# Fitting a two-helix binder to a phasin domain

The surface this binder covers is built from helices. It runs across two stretches of the target that lie well apart in sequence, and it mixes small alanines with larger hydrophobic side chains and some polar ones. The target is a phasin domain-containing protein from Gammaproteobacteria.

The target sequence: MLHSNILRCTINLFGEFDMTNINIEEMNENMNKIGQSAYSAAKALYTMNTNAVEQLFDQQIAMATLGMETMTSQIQLLSSAKGYQAIVDGQADIVSDLSSKTQGIARNTFDILNETKEDATAWAEDVAKEAADNNPMVKAA

The starting design, a 65-residue minibinder: SGPLLLVNEINREVIEDLKEKIEEAEEDEDEDEEEDEAEAAAEKAVVAILEAAVEANEEVIEAAA

Here is the predicted structure of the unmutated complex.
Amino acid sequence: MLHSNILRCTINLFGEFDMTNINIEEMNENMNKIGQSAYSAAKALYTMNTNAVEQLFDQQIAMATLGMETMTSQIQLLSSAKGYQAIVDGQADIVSDLSSKTQGIARNTFDILNETKEDATAWAEDVAKEAADNNPMVKAA
Amino acid sequence: SGPLLLVNEINREVIEDLKEKIEEAEEDEDEDEEEDEAEAAAEKAVVAILEAAVEANEEVIEAAA
């Protein structure tokens, strides 16, 4: 009957190898937990950053679309308006619409950045707390 | 500048906030030294992750330019 794990543990004069083996297993378990926590933290940060980039890209697309629509409206105004006053009135309407929609895009962009900072700050606090709770110095006592 | 630049600026702000916390913790050495050391070490690990992410993002920005 072979107890290879027990036999390896006891060959090293019991207490020394058993204590060394137990310490090594405890250290390995702590290293695995730290490695899993670090990977999970990096993955969460990456996901958070990617989600923010996607939302900001959507705002960039919205701004480009607004720019094209505005240029189209200006061309239509100049090609169909009769007289200087009609051009002035039409241009005022175009600028007002552009201003309103640009403010909406700016607000959305500001909200995305603020939410990203709040999420990254909460992430940093959670990761630091988890790392401190898994500190081998505290657990080894 | 592009969306990734803006997100990287957020990451840098969080890094700076954490570095300020680490400096404050290290200045109060005479109070709760063991707890302060553990917290500072944990916060330095977080800074390392964020700095790696900022550098990776900068490489992507440069490759896209």
């Amino acid at each position: 009957m072979l107890h290879s794990n027990i036999l390896r543990c006891t060959i090293n004069l019991f207490g020394e190898f058993d204590m060394t083996n137990i310490n090594i297993e405890e250290m390995n378990e702590n290293m695995n937990k730290i490695g899993q926590s670090a990977y999970s933290a990096a993955k969460a940060l990456y996901t958070m950053n990617t989600n923010a980039v996607e939302q900001l890209f959507d705002q960039q697309i919205a701004m480009a679309t607004l720019g094209m629509e505005t240029m189209t409206s200006q061309i239509q105004l100049l090609s169909s308006a009769k007289g200087y006053q009609a051009i002035v009135d039409g241009q005022a309407d175009i600028v007002s619409d552009l201003s309103s929609k640009t403010q909406g895009i700016a607000r959305n962009t500001f909200d995305i950045l603020n939410e990203t900072k709040e999420d990254a700050t909460a992430w940093a606090e959670d990761v630091a707390k988890e790392a401190a709770d898994n500190n081998p110095m505290v657990k080894a006592a | 500048s592009g969306p990734l630049l803006l997100v990287n600026e957020i990451n840098r702000e969080v890094i700076e906030d954490l570095k300020e916390k680490i400096e404050e913790a290290e200045e109060d050495e005479d109070e709760d030294e063991e707890e302060d050391e553990a917290e500072a070490a944990a916060e330095k690990a977080v800074v390392a992750i964020l700095e790696a992410a900022v550098e990776a993002n900068e490489e992507v920005i440069e490759a896209a330019a």

The binder's first helix lies along target residues including N49, V53, L56 and K117, while its second meets L45, W123 and the alanines nearby. Each step below makes one or more substitutions in the template, meaning the best design so far, and is judged against it. All structures and binding effects here come from computation, with no measurement behind them.

## L4Y, E39L and I49F

What comes of adding two aromatic rings and trading a glutamate for leucine? The combination is predicted to be advantageous, and it becomes the template.

On the binder's first helix, Y4 rests against target V53 just as leucine did. On the second, F49 keeps isoleucine's partners, target A42 and W123, and L39 packs against target A128, where glutamate made no lasting contact. Binder V14 also picks up target A120. More nonpolar surface plausibly suits these partners, though no single substitution can take the credit.

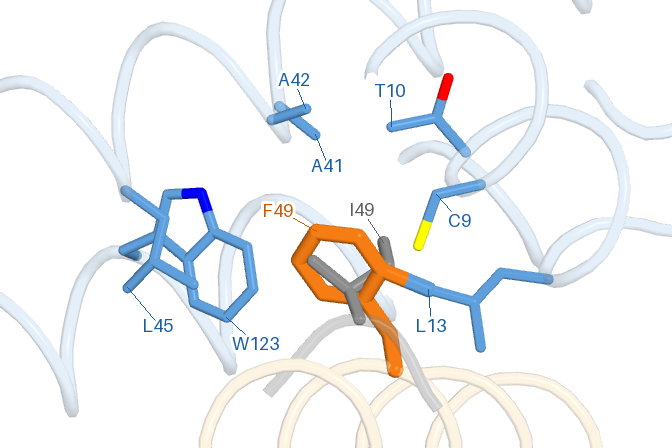
I49F near target A41, A42, L45 and W123, with the old side chain in gray, the new one in orange and target residues in blue. Throughout, dashed lines are the polar contacts of just the one model drawn; the description keeps to bonds found in a majority of the models.

## D17E

Does a longer acidic side chain help on the first helix? The modelled interaction gets weaker, so D17 stays.

Glutamate forms the same salt bridge to target K117 that aspartate does, and binder A38 gains a contact with target V138. Those contacts do not explain the decline, though the longer, more flexible side chain may cost more to hold in place.

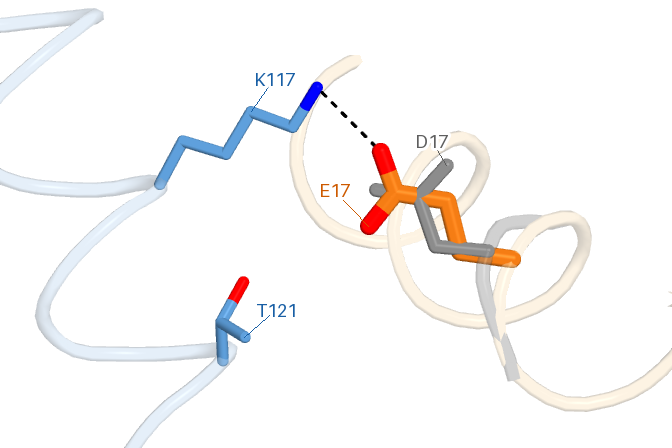
D17E beside target K117 and T121.

## I10Q, N11V and F49N

Can two nonpolar positions turn polar while a polar one turns nonpolar? By the model, this variant is far less likely to bind, and it is set aside.

It has no reliable placement on the target. In the template, binder I10 lies against target L113, T116 and K117, binder N11 hydrogen-bonds to target N49, and binder F49 meets target A42 and W123. Putting amides into hydrophobic contacts on both helices is a likely cause, but the lost hydrogen bond could matter too.

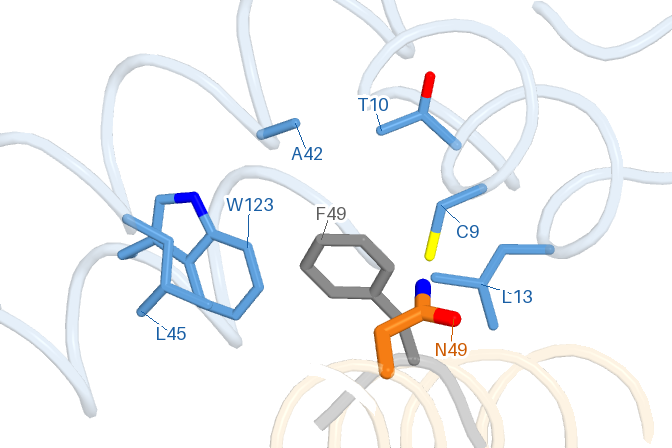
F49N near target A42, L45 and W123, with the variant laid onto the template's pose.

## E13R

What if a charge on the first helix is reversed? The substitution is predicted to be tolerated, with no clear gain, so the template keeps E13.

That glutamate forms a salt bridge with target K117. Arginine cannot pair with lysine in this way and finds no consistent partner. The binder also adopts a different pose, so the even result does not show that the bridge is dispensable in the original one.

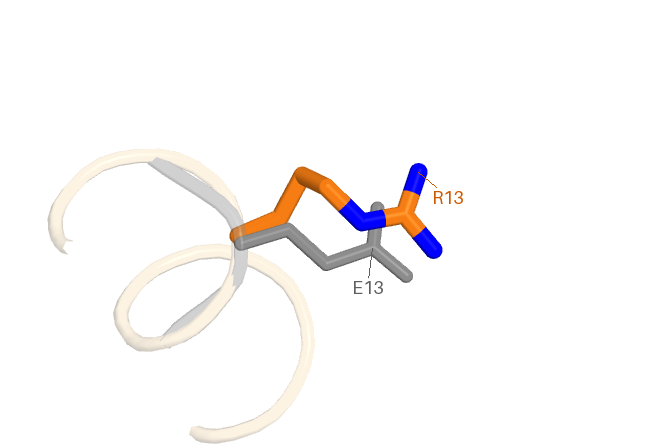
E13R with the old binder laid onto the new pose, and no target residue close enough to draw.

## P3I, Y4I and L6V

Will branched aliphatic side chains serve at the start of the first helix? They are predicted to be severely damaging and are not kept.

In the template, binder P3 nestles against target V53, L56, F57 and Q60, Y4 meets V53, and L6 meets L56 and L113. The variant cannot be placed with confidence. All the replacements are hydrophobic, which suggests a problem of shape: isoleucine and valine branch close to the backbone, whereas proline is compact and well suited to starting a helix.

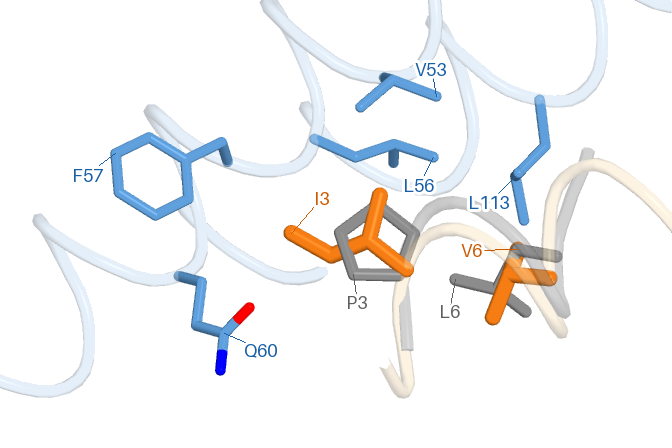
P3I and L6V near target V53, L56, F57, Q60 and L113.

## A42G

What does removing one methyl group from the second helix do? The modelled interaction gets stronger, and G42 joins the template.

Binder A42 packs against target A128, A131 and A132, while glycine only grazes A128 and A131. The gains appear on the binder's first helix, where V14 reaches target K117, L18 meets target A124, and K21 forms a salt bridge with target E125. Glycine usually costs a helix some stability, but here the missing methyl may let the whole binder settle into a better fit.

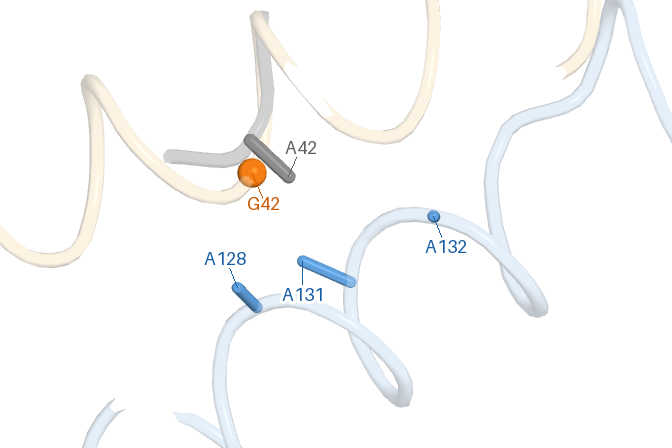
A42G facing target A128, A131 and A132.

## D17L, L39E and N57M

How does the design fare with two polar residues made hydrophobic and glutamate restored at position 39? Its modelled interaction becomes much weaker, and the template stands.

Binder D17 gives up its salt bridge to target K117, and leucine only brushes that lysine and T121. Binder L39 had packed on target A128 and A132, but glutamate hardly reaches A132. At binder position 57, methionine loses the hydrogen bond to target N49. The V14 and K21 contacts gained with G42 also vanish. Each replacement seems a poorer chemical match, though their shares cannot be separated.

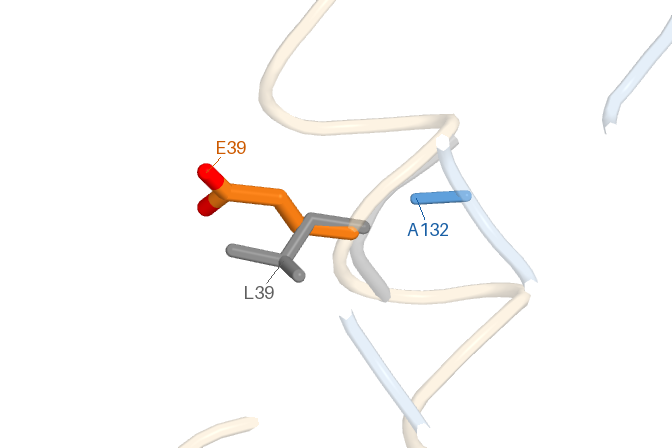
L39E near target A132, with the old binder laid onto the new pose.

## P3E, L18F and L50F

Is there room for a charge at the binder's tip and two more rings? The model finds this version much less likely to bind, so it is dropped.

No trustworthy pose emerges. Glutamate replaces binder P3, which faces the hydrophobic target residues V53, L56 and F57. The rings replace binder L18, against target A124, and L50, against target L45 and W123. A charge on a nonpolar patch could be responsible, as could crowding at either leucine site.

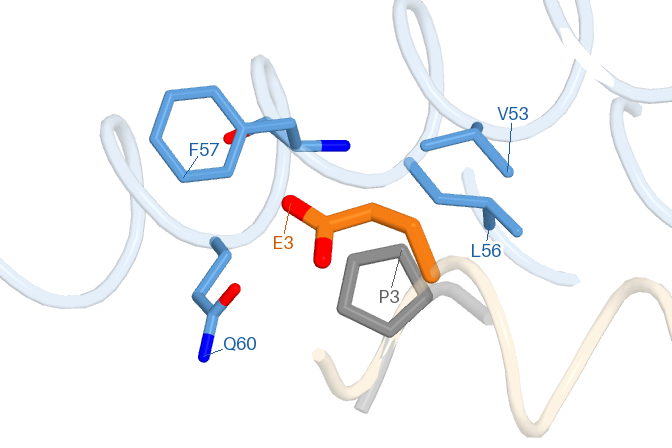
P3E near target V53, L56, F57 and Q60, with the variant laid onto the template's pose.

## L6F

Would a ring alone improve on leucine at position 6? It is predicted to be damaging, and L6 remains.

Phenylalanine touches the same target residues, L56 and L113, so its bulk brings no new partner. The contacts offer no direct explanation, but a flat, rigid ring may fit these leucines less neatly.

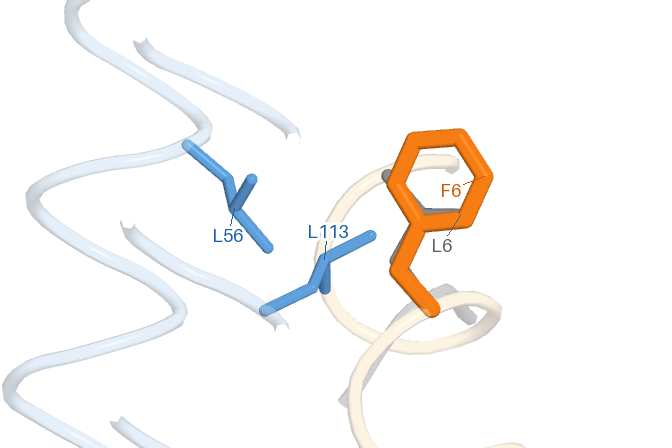
L6F beside target L56 and L113.

## A53S

What about adding a hydroxyl on the second helix? The serine variant is less likely to bind, by the model, and the alanine is retained.

Binder A53 packs against target L45, which serine scarcely touches. Binder N11 also loses its hydrogen bond to target N49, while binder E43 gains contact with target A128. A hydroxyl probably makes a poor neighbor for leucine, which cannot hydrogen-bond with it through its side chain.

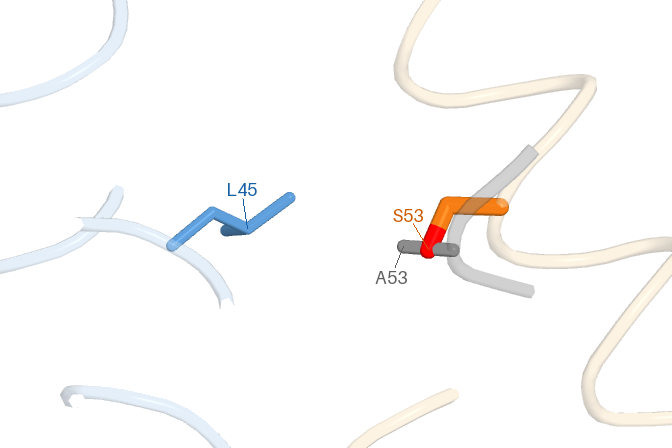
A53S next to target L45.

## E13N, V14T and L50E

Can the interface take two neutral polar residues and a new charge? The predicted damage is large, and none of them is carried forward.

The model gives no dependable pose. Asparagine cannot reproduce binder E13's salt bridge to target K117, and threonine adds a hydroxyl where binder V14 packs on target K117 and A120. Glutamate puts a charge where binder L50 meets target L45 and W123. That last change looks the harshest chemically, but it is not tested alone.

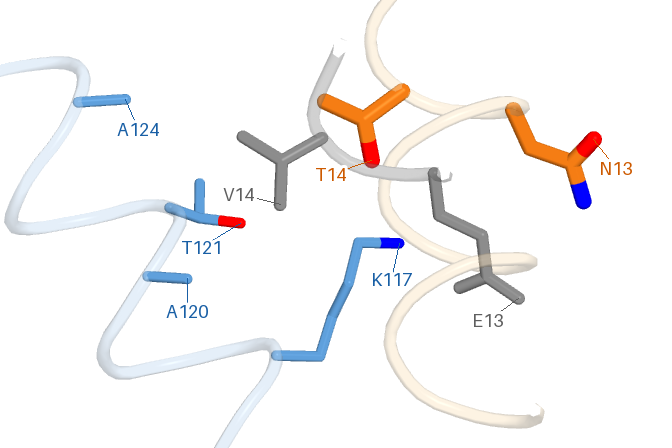
V14T and E13N near target K117, A120, T121 and A124, with the variant laid onto the template's pose.

## L6W

How does tryptophan do at position 6? The modelled interaction weakens, leaving leucine in the template.

Tryptophan keeps target L56 and L113 and extends to T109, so touching more of the target is not enough. Taken with phenylalanine, it suggests that this site prefers leucine's size and shape to an aromatic ring.

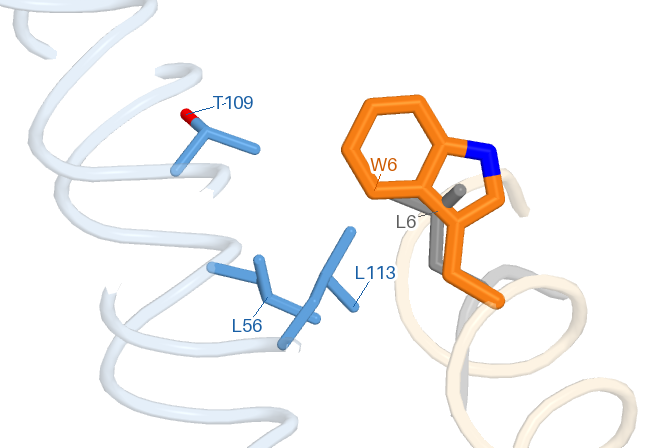
L6W among target L56, T109 and L113.

## N11F

What happens when an asparagine on the first helix becomes phenylalanine? This substitution is predicted to be advantageous, and it enters the template.

Binder N11 hydrogen-bonds to target N49. The ring gives up that bond and packs against target L45, N49 and A120, spanning both stretches of the target surface. Some binder contacts fall away: V7 with target N49, V14 with K117 and L18 with A124. Covering this largely nonpolar spot apparently outweighs those losses.

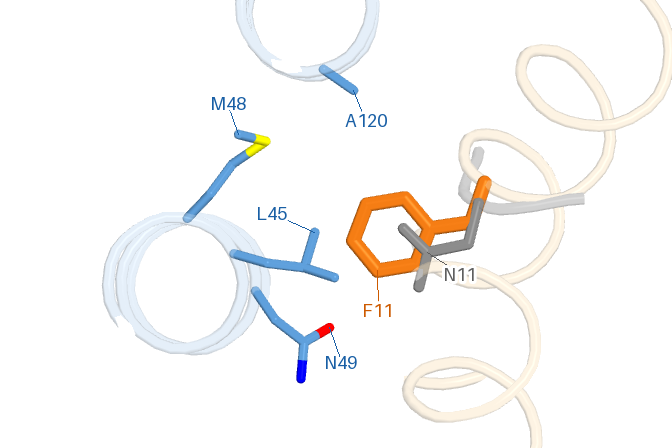
N11F among target L45, M48, N49 and A120.

## L39M, V46I and N57K

Do three larger side chains suit the second helix? The modelled interaction gets far weaker, so the template is unchanged.

Locally, little seems amiss. Binder M39 keeps target A128 and adds K129, I46 keeps valine's partners W123, A124, V127 and A128, and K57 still hydrogen-bonds to target N49. Elsewhere, binder V7 regains target N49, but L6 loses target L113 and A53 loses target L45. The added bulk may shift the binder out of its close fit, although the contacts do not identify a culprit.

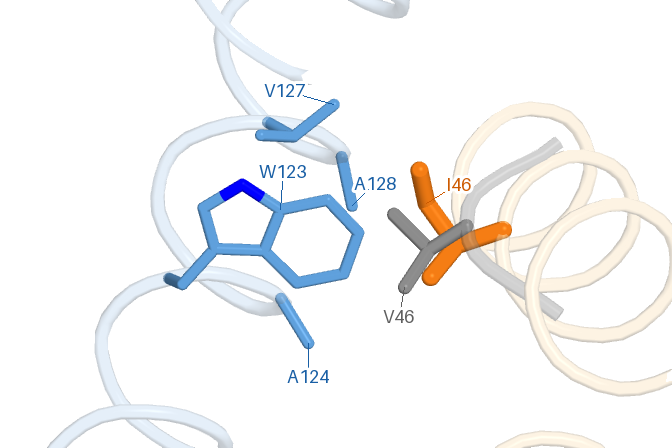
V46I against target W123, A124, V127 and A128.

## E34P

Can the second helix accept a proline at position 34? It is predicted to be tolerated, but offers no reason to replace the template.

Binder E34 has no persistent target contact, and proline just skims target M137 and V138. Proline often disrupts helices, so its mild effect may reflect a position at the fringe of the interface.

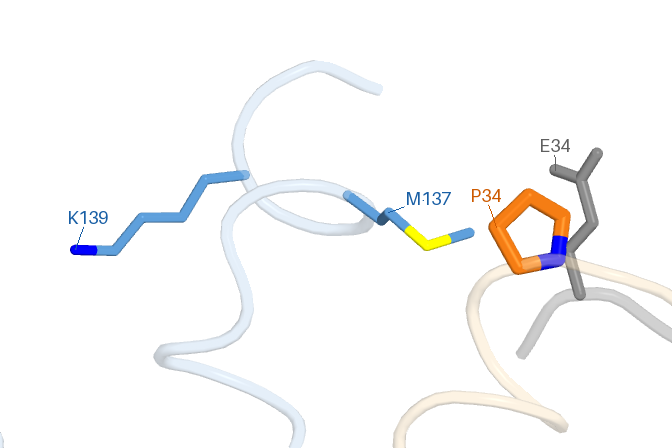
E34P near target M137 and K139.

## E43K

Does the sign of the charge matter at position 43? The modelled interaction stays about the same, and E43 is kept.

Glutamate and lysine each make only glancing contact with target A128. Neither has a charged partner on the target, which probably explains the indifference.

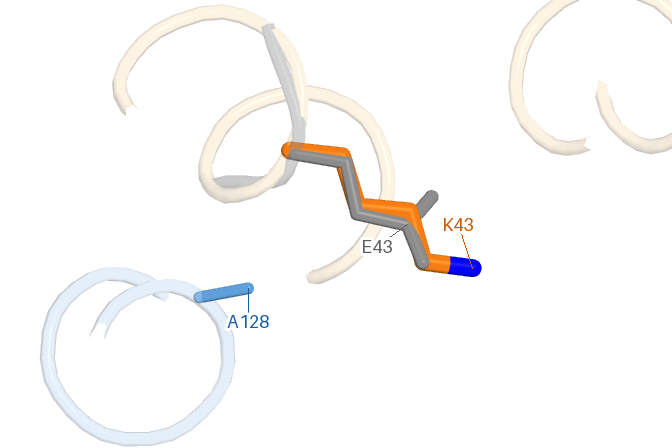
E43K beside target A128.

## F11T, E43V and F49M

What follows when two rings are removed and a glutamate becomes valine? The result is less likely to bind, by the model, and is not adopted.

Binder T11 holds none of phenylalanine's contacts with target L45, N49 and A120. Binder M49 keeps target A41, A42 and W123 but no longer reaches target A38. Binder V43 remains marginal beside target A128, and L18 recovers target A124. The lost aromatic packing is the likeliest cause, though the changes come together.

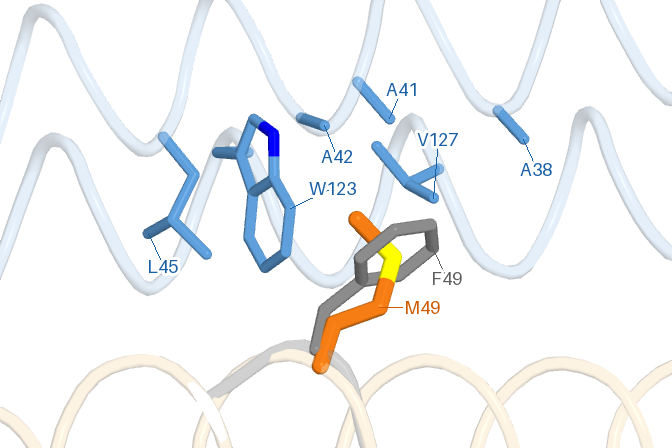
F49M among target A38, A41, A42, L45, W123 and V127.

## E34Q

What if position 34 simply loses its charge? The predicted effect is neutral, so the template keeps its glutamate.

Glutamine lightly brushes target M137, V138 and A141, where glutamate had no stable partner. As with proline, such faint contact seems to count for little.

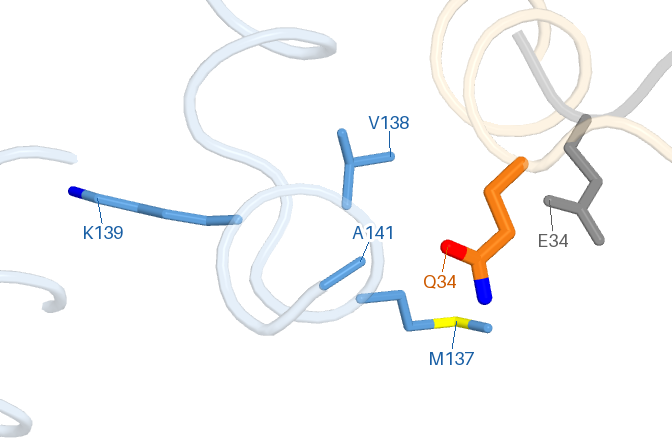
E34Q near target M137, V138, K139 and A141.

## F11Q

Can glutamine stand in for the ring at position 11? The substitution is predicted to be highly damaging, and F11 stays.

Binder Q11 hydrogen-bonds to target N49, as the original asparagine did, but loses the ring's packing on target L45 and A120. Binder F49 also slips off target A38 and A41, and binder A53 off target L45. Renewed contacts from binder V7, V14 and K21 do not compensate. This single change supports the inference that the site rewards broad hydrophobic packing over a hydrogen bond.

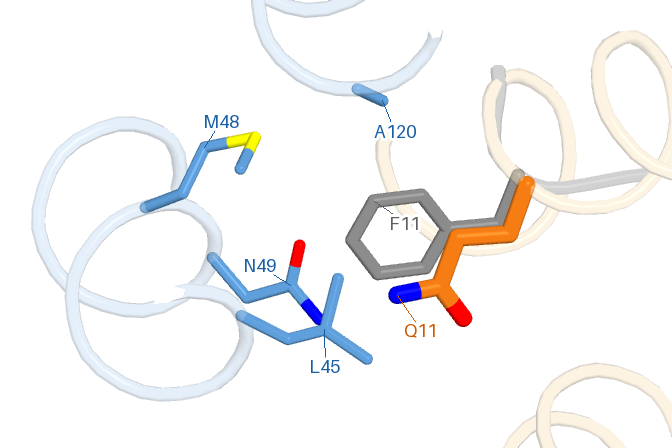
F11Q among target L45, M48, N49 and A120.

## The final design and what the target favors

The best design overall carries L4Y, N11F, E39L, A42G and I49F. By the model, it is far more likely to bind than the starting design, and its interface is predicted with confidence.

Its sequence: SGPYLLVNEIFREVIEDLKEKIEEAEEDEDEDEEEDEALAAGEKAVVAFLEAAVEANEEVIEAAA

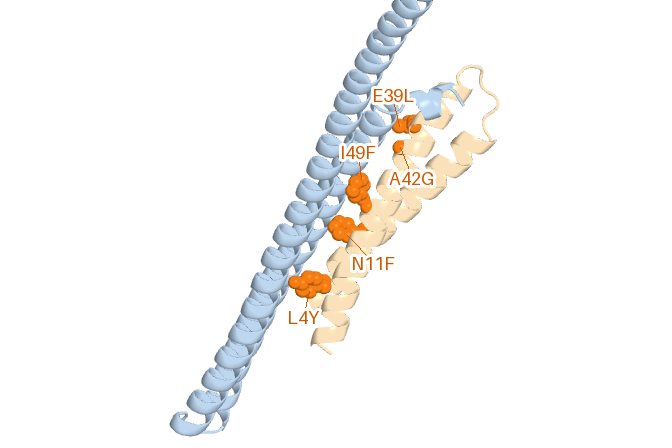
The final complex, with the target in pale blue, the binder in pale orange and side chains that differ from the start as orange spheres.

The predictions favor a closely fitted hydrophobic face across both binder helices. On the first, P3, Y4, L6 and V7 cover the patch around target V53 and L56, and I10 lies against target L113, T116 and K117. Position 6 does better with leucine than with either ring tried, while position 11 favors phenylalanine reaching target L45 and A120.

On the second helix, binder V46, F49 and L50 gather around target W123, and L39 meets target A128. These preferences are less certain, since they are only tested in combination. Single substitutions favor glycine at binder position 42 and alanine over serine at 53.

Polar contacts complete the modelled interface, with binder E13 paired to target K117 and N57 to target N49, though neither is shown to be essential. Aspartate is preferred to glutamate at binder position 17, and positions 34 and 43 accept the alternatives tried singly. The predictions argue against putting polar or charged groups into the hydrophobic face, and against adding bulk where the fit is already close.